The starting design is a nanobody (VHH) of 115 residues, modelled against a Tox-REase-5 domain-containing protein from Actinomycetes. The target sequence may represent a single domain of that protein.

Target: MSSAARAYDAGAAGSRAGVAPALQYYKAGGNSLSQIKFDGFDAVNGVMIDRKVSVTTFNKTYRQATNQSLALEQNGYTGRWEVPTEAEAVRARRALGNLLITNIRVRVVP

Starting design: QVQLQESGGGLVQAGGSLRLSCAVSGITFSSSVMYWYRQAPGKQRELVAIITVNGVTVYADSAKGRFTISRDNTKNTVYLQMDNLKPEDTAVYYCNARRYFGSYWGQGTQVTVSS

All structures and outcomes here are computed predictions, and none has been checked by experiment. Numbering is sequential along each chain and follows no antibody scheme.

The nanobody lies across helices and loops of the target. In CDR2, Val56 and Val58 rest against target Tyr62, while Tyr59 makes backbone hydrogen bonds to target Asn59 and Arg63. Binder Ile50 meets target Leu99, and binder Thr52 and Asn54 engage target Asn98. Val33 of CDR1 covers target Leu99 and Leu100. In CDR3, Arg98 hydrogen-bonds to target Ser69, and Tyr100 lies against target Leu100 and Thr102. The framework reaches target Ala28, Gly29, Ser32 and Arg63.

## Step 1: position 57

Glutamate in place of Thr57, in CDR2, is predicted to boost binding. Both side chains only graze target Asn59, so direct contacts do not explain the gain. Binder Lys64 now sits near target Arg63, a pairing of like charges that the added negative charge might help offset. Glu57 joins the baseline, the best design so far.

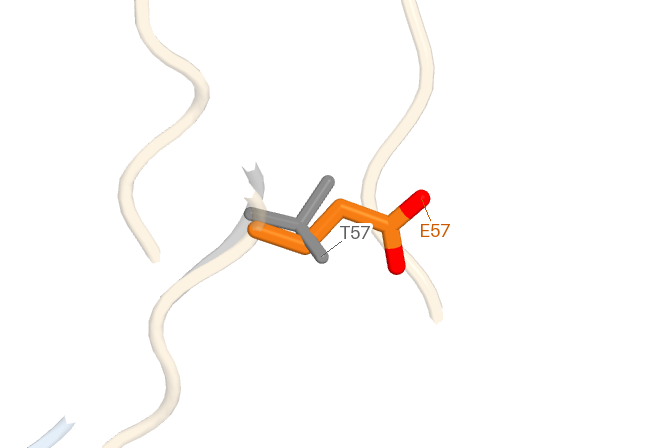
Glutamate in place of Thr57, with the old side chain gray and the new one orange; target residues, blue in close-ups, are too distant to appear here. Each close-up shows one of several predicted models, with close polar atoms joined by dashes; some don't hold up in repeat predictions, and the text doesn't count them.

## Step 2: position 55

With aspartate in place of Gly55, in CDR2, predicted affinity rises. Neither residue keeps a lasting contact with the target, but the neighbours gain some: binder Val53 settles against target Asn98 and Leu100, and binder Asn54 against Asn98. Aspartate suits many turns and is less flexible than glycine, so it may steady the loop. Asp55 is carried forward.

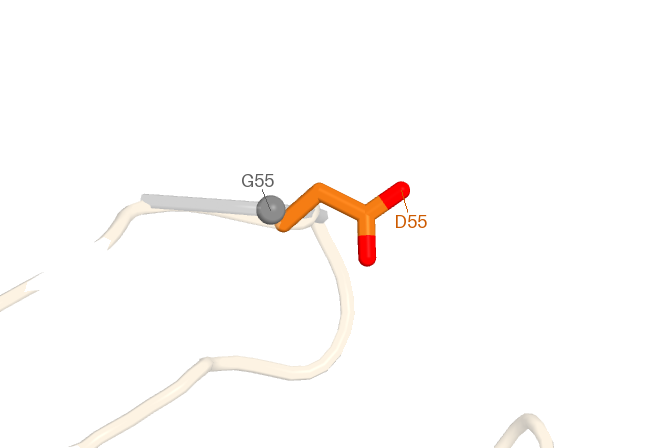
Aspartate in place of Gly55, with no target residue near enough to draw.

## Step 3: position 53

Serine in place of Val53, in CDR2, is disfavored by the calculation. The valine leans on target Asn98 and Leu100, and its backbone hydrogen-bonds to that of Asn98. Serine keeps none of this, and binder Asn54 also loses its packing against Asn98. A small polar side chain probably offers too little nonpolar surface to the leucine. Val53 stays.

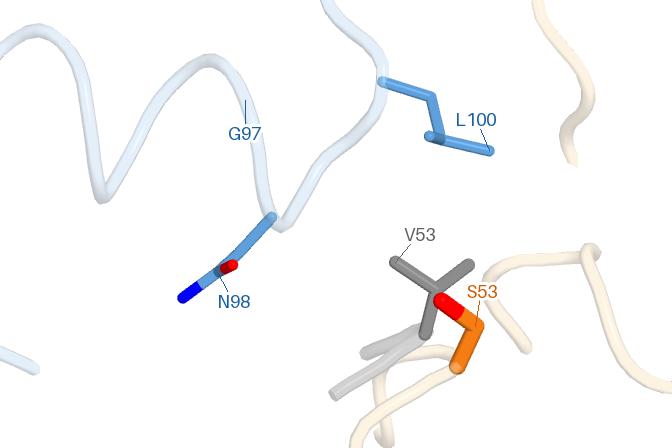
Serine in place of Val53, beside target Gly97, Asn98 and Leu100.

## Step 4: positions 31, 35, 100 and 102

This step puts aspartate in place of Ser31 and threonine in place of Tyr35 in CDR1, with phenylalanine in place of Tyr100 and serine in place of Gly102 in CDR3. The combination outperforms the baseline in silico.

Phe100 keeps the tyrosine's contacts with target Leu100 and Thr102, suggesting that the ring suffices without a hydroxyl. Thr35 gives up a contact with target Thr66, position 31 still only brushes target Leu100, and position 102 remains without a steady partner. Elsewhere, binder Gln44 gains a hydrogen bond to target Ser32, binder Arg98 gains one to the backbone of target Leu99, and binder Phe101 meets target Glu73. The benefit may come from this resettling, though no single change can be credited. All four enter the baseline.

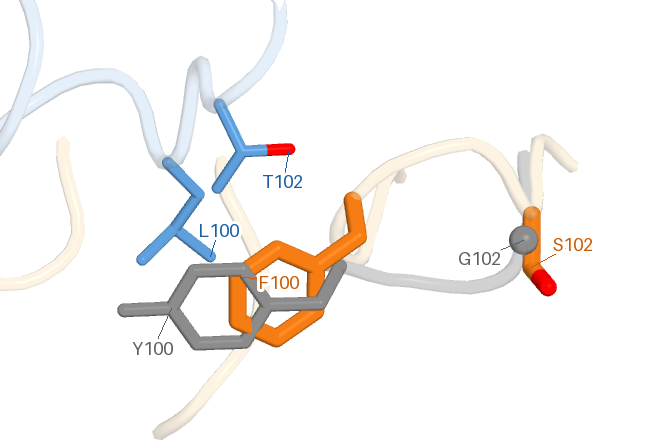
Phenylalanine in place of Tyr100 and serine in place of Gly102, with target Leu100 and Thr102.

## Step 5: positions 52 and 98 to 100

Asparagine in place of Thr52, in CDR2, accompanies glycine in place of Arg98, tyrosine in place of Arg99 and tyrosine in place of Phe100, in CDR3. Predicted affinity falls sharply, and the variant cannot be placed reliably on the target.

In the baseline, Thr52 fits against target Tyr62 and Asn98, Arg98 bonds to the backbone of target Leu99, and Arg99 is peripheral. Glycine removes the Arg98 side chain and may loosen CDR3, but its effect cannot be separated from the others. None is kept.

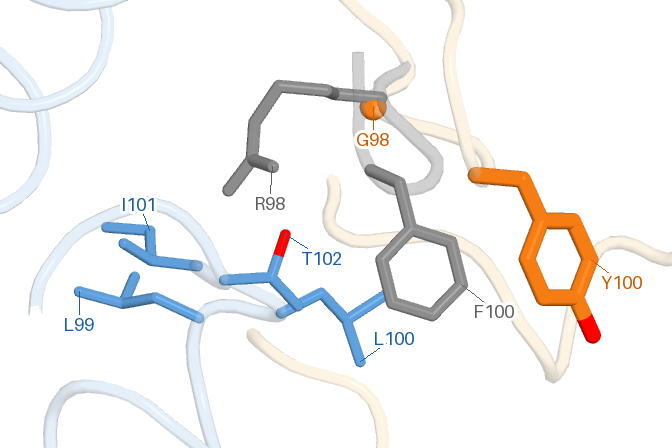
Tyrosine in place of Phe100 and glycine in place of Arg98, overlaid on the baseline pose beside target Leu99, Leu100, Ile101 and Thr102.

## Step 6: position 58

Methionine in place of Val58, in CDR2, is predicted to be very harmful. Valine nestles against Asn59 and Tyr62 on a target helix, whereas the variant has no dependable binding pose. Both side chains are hydrophobic, so shape is the likely problem: a long, flexible chain may not fit where a compact, branched one does. The baseline keeps Val58.

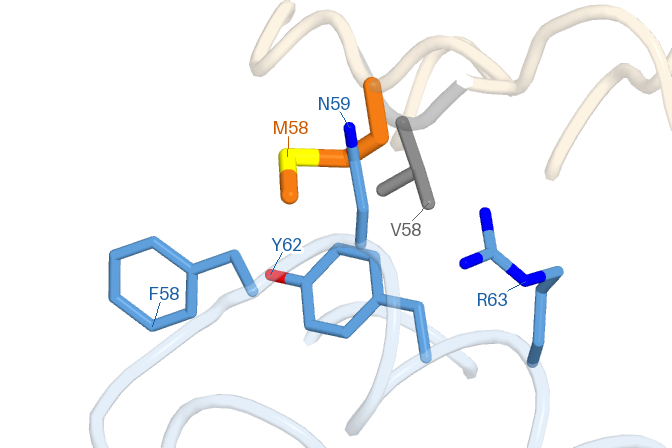
Methionine in place of Val58, near target Phe58, Asn59, Tyr62 and Arg63.

## Step 7: positions 31, 58, 100 and 102

The changes span all three CDRs: isoleucine in place of Asp31, isoleucine in place of Val58, leucine in place of Phe100 and aspartate in place of Ser102. The variant underperforms by a wide margin in silico, and its placement is uncertain.

Of the replaced residues, only Val58 and Phe100 have substantial target contacts. Isoleucine may crowd target Asn59 and Tyr62, and leucine offers no flat ring to target Leu100 and Thr102. Either could contribute, and the set is dropped.

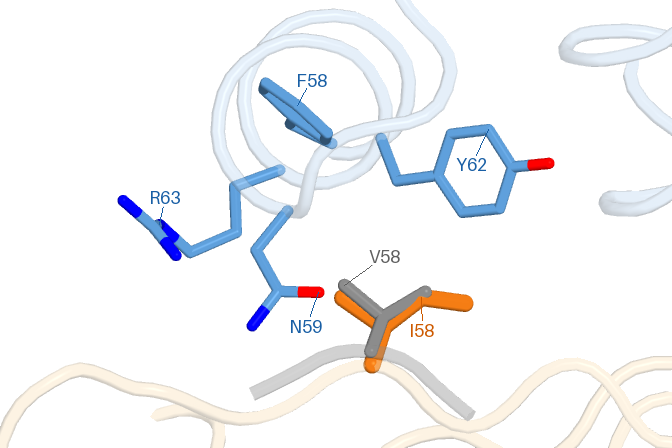
Isoleucine in place of Val58, with target Phe58, Asn59, Tyr62 and Arg63.

## Step 8: position 53

Threonine in place of Val53 is predicted to diminish binding. Valine sits against target Leu100, while threonine only skims that residue and target Asn98. The two have nearly the same shape, with a hydroxyl replacing a methyl group. Taken with the serine result, this suggests that nonpolar character matters at this CDR2 position. Val53 is retained.

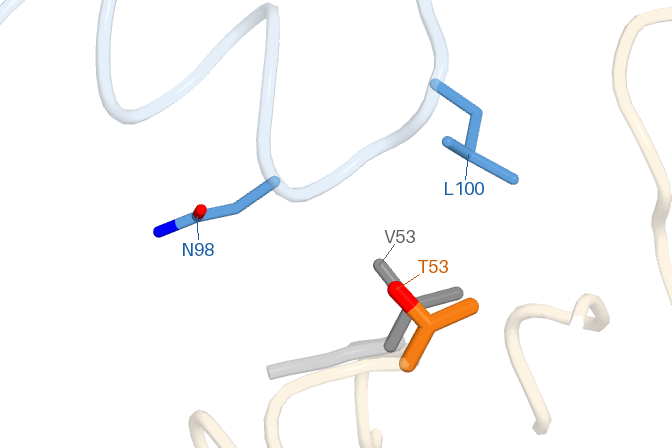
Threonine in place of Val53, beside target Asn98 and Leu100.

## Step 9: positions 31, 35, 57 and 100

Four starting residues return: serine in place of Asp31, tyrosine in place of Thr35, threonine in place of Glu57 and tyrosine in place of Phe100. The calculation disfavors the combination.

Contacts at these positions shift little. Tyr100 covers the same target residues as phenylalanine, and Tyr35 just reaches target Thr66 and Leu99. Elsewhere, however, binder Asp61 loses a salt bridge with target Arg63, and binder Arg98 loses its hydrogen bond to the backbone of target Leu99. These indirect losses may account for the decline. The baseline stands.

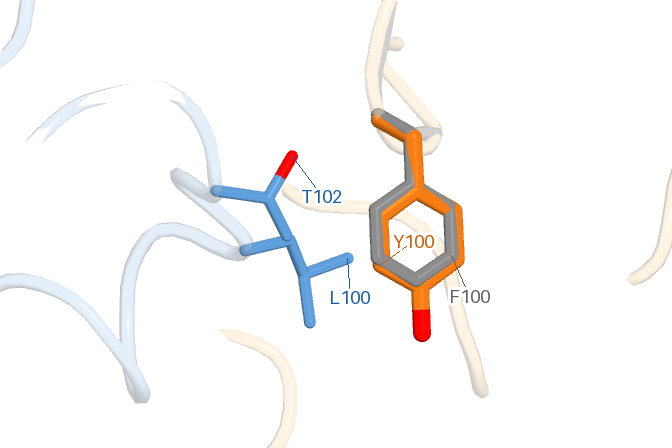
Tyrosine in place of Phe100, with target Leu100 and Thr102.

## Step 10: positions 33, 52, 57 and 58

Tryptophan in place of Val33, in CDR1, comes with histidine in place of Thr52, phenylalanine in place of Glu57 and tyrosine in place of Val58, in CDR2. Together they are predicted to diminish binding greatly, and no credible complex emerges.

In the baseline, Val33 contacts target Leu99 and Leu100, while Thr52 and Val58 both meet target Tyr62. Rings probably overfill spaces where these short side chains already reach the target, although the individual effects are unresolved. All four are discarded.

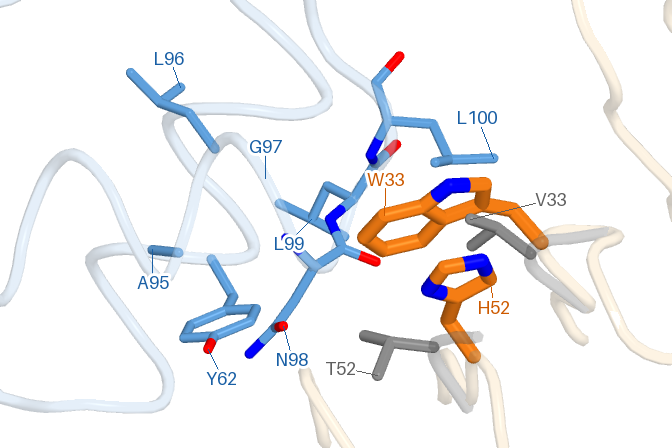
Tryptophan in place of Val33 and histidine in place of Thr52, overlaid on the baseline pose near target Tyr62 and Ala95 through Leu100.

## Step 11: position 52

With tyrosine in place of Thr52, predicted affinity falls steeply. The threonine tucks against target Tyr62 and Asn98, and the variant finds no convincing orientation. A large ring here plausibly holds CDR2 away from the target. The asparagine and histidine variants also fit a preference for threonine, though they carry other changes. Thr52 remains.

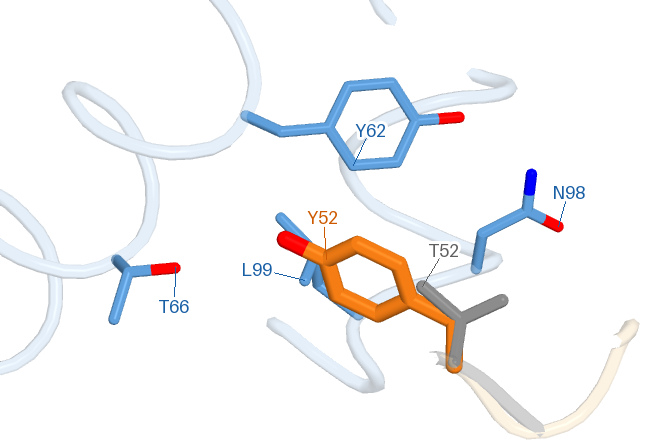
Tyrosine in place of Thr52, overlaid on the baseline pose with target Tyr62, Thr66, Asn98 and Leu99.

## Step 12: positions 52, 59, 100 and 101

CDR2 takes asparagine in place of Thr52 and threonine in place of Tyr59, while CDR3 takes valine in place of Phe100 and methionine in place of Phe101. The set is strongly disfavored by the calculation, leaving no trustworthy pose.

The changes remove rings that lie against target Leu100, Thr102, Glu73 and Asn103, and alter the residue beside target Tyr62 and Asn98. Binder Tyr59 makes backbone hydrogen bonds, which threonine could in principle preserve. The cause cannot be narrowed to one change, and none is adopted.

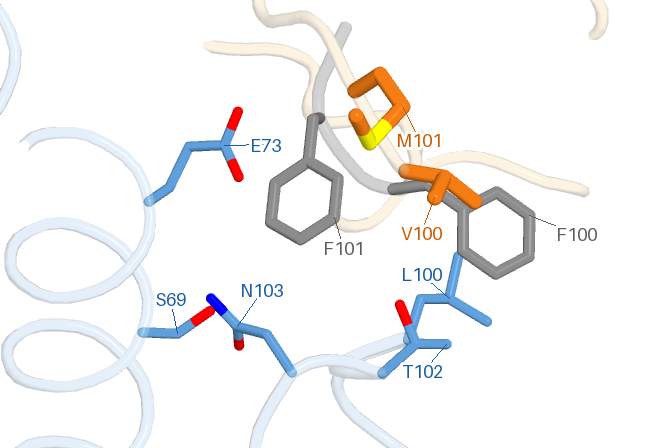
Methionine in place of Phe101 and valine in place of Phe100, overlaid on the baseline pose with target Ser69, Glu73, Leu100, Thr102 and Asn103.

## Step 13: position 56

Methionine in place of Val56, in CDR2, underperforms severely in silico. Valine contacts both Phe58 and Tyr62 of the target, while methionine keeps only Tyr62. The branched valine seems to fit this aromatic pair better, although the lost contact may not explain so large a drop. Val56 stays in the baseline.

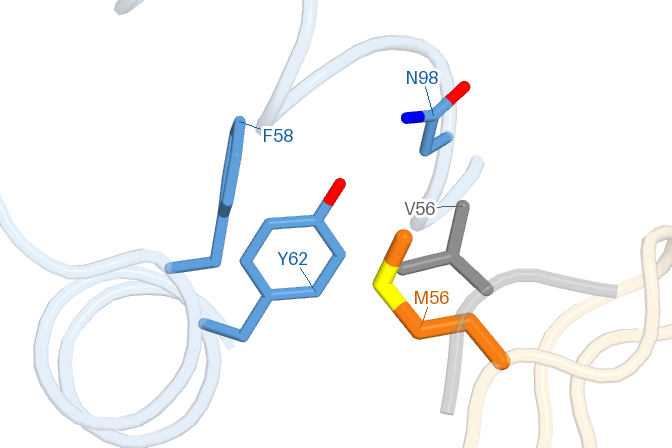
Methionine in place of Val56, near target Phe58, Tyr62 and Asn98.

## Step 14: positions 32, 53, 54 and 100

This step combines asparagine in place of Ser32, threonine in place of Val53, leucine in place of Asn54 and tyrosine in place of Phe100. It is predicted to be highly harmful, and the binding geometry becomes uncertain.

Leucine's side chain cannot reproduce the hydrogen bond from binder Asn54 to target Asn98, and Thr53 is already disfavored alone. Binder Ser32 has no steady contact to lose, while Tyr100 reaches the target in earlier designs. The CDR2 pair is therefore the likelier cause, though unproven. The baseline is unchanged.

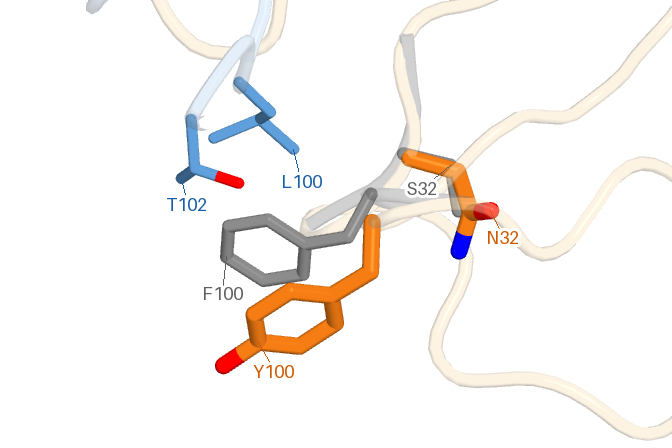
Tyrosine in place of Phe100 and asparagine in place of Ser32, overlaid on the baseline pose with target Leu100 and Thr102.

## Step 15: positions 31, 35, 55 and 58

CDR1 receives isoleucine in place of Asp31 and tyrosine in place of Thr35, and CDR2 receives glycine in place of Asp55 and isoleucine in place of Val58. Predicted affinity falls far below the baseline, with no well-defined pose.

Only Val58 among the replaced residues bears firmly on the target, at Asn59 and Tyr62. Isoleucine may be too large there, but here and in step 7 it comes with Ile31, so its effect is not isolated. Gly55 also undoes a favored change. Nothing is carried forward.

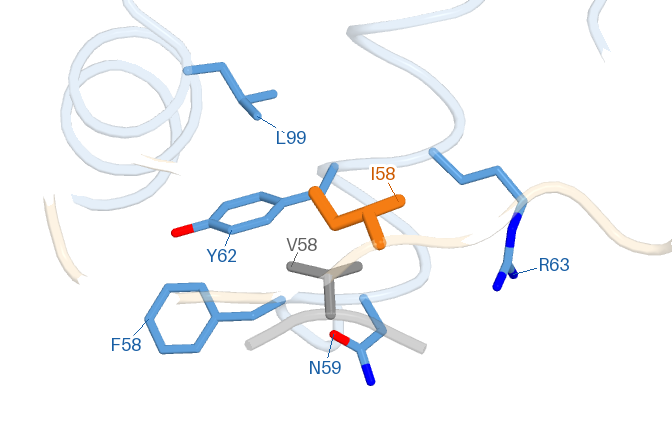
Isoleucine in place of Val58, among target Phe58, Asn59, Tyr62, Arg63 and Leu99.

## Step 16: position 58

The calculation heavily disfavors serine in place of Val58. Serine lacks the methyl groups that valine presents to target Asn59 and Tyr62, and the variant cannot be positioned with confidence. Since the longer methionine also fares poorly, this site appears to need both nonpolar surface and compact shape. Val58 is kept.

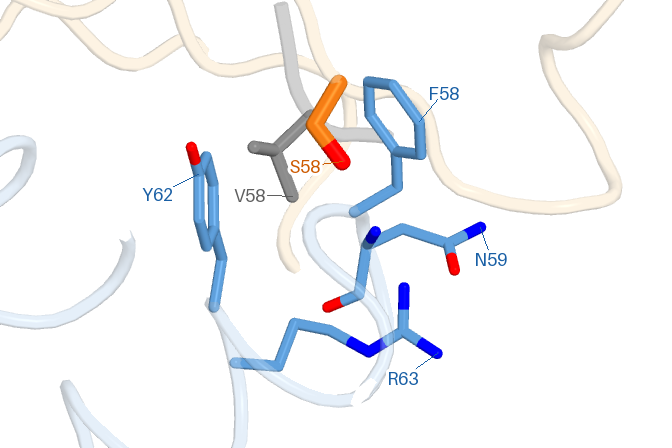
Serine in place of Val58, beside target Phe58, Asn59, Tyr62 and Arg63.

## The resulting design

The best design is the baseline from step 4, carrying Asp31, Thr35, Asp55, Glu57, Phe100 and Ser102. It far outperforms the starting design in silico, although confidence in its predicted interface is moderate.

Final design: QVQLQESGGGLVQAGGSLRLSCAVSGITFSDSVMTWYRQAPGKQRELVAIITVNDVEVYADSAKGRFTISRDNTKNTVYLQMDNLKPEDTAVYYCNARRFFSSYWGQGTQVTVSS

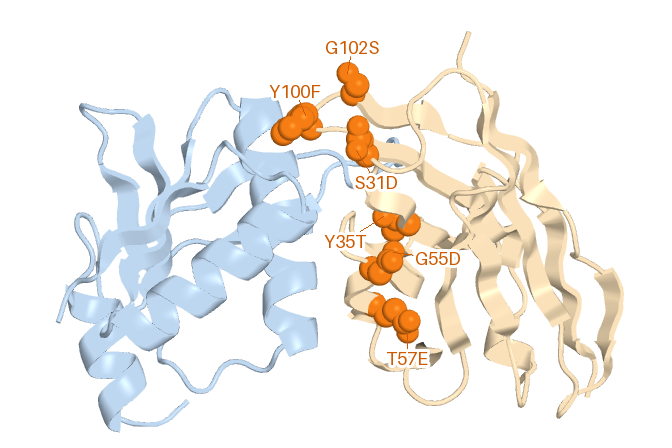
The final complex, with the target pale blue, the binder pale orange and the side chains that differ from the start as orange spheres.

## What this target wants

The predictions favor compact, branched CDR2 side chains around target Tyr62 and the loop from Asn98 to Leu100. Single changes give the clearest support to threonine at binder position 52 and valine at 53, 56 and 58. Glu57 and Asp55 are each favored despite little or no direct contact.

Evidence elsewhere comes from grouped changes and modelled contacts. It points to a small hydrophobic residue at binder position 33, aromatic rings at 100 and 101, and side chains that preserve the hydrogen bonds of Asn54 and Arg98. The framework also carries part of the interface, including the bonds from binder Gln44 to target Ser32 and from binder Asp61 to target Arg63, though neither position is varied.

The predictions argue against a bulky ring at binder position 52, small polar residues at 53 or 58, and methionine at 56 or 58. Where a short side chain already fits this target, they favor preserving its shape and chemistry.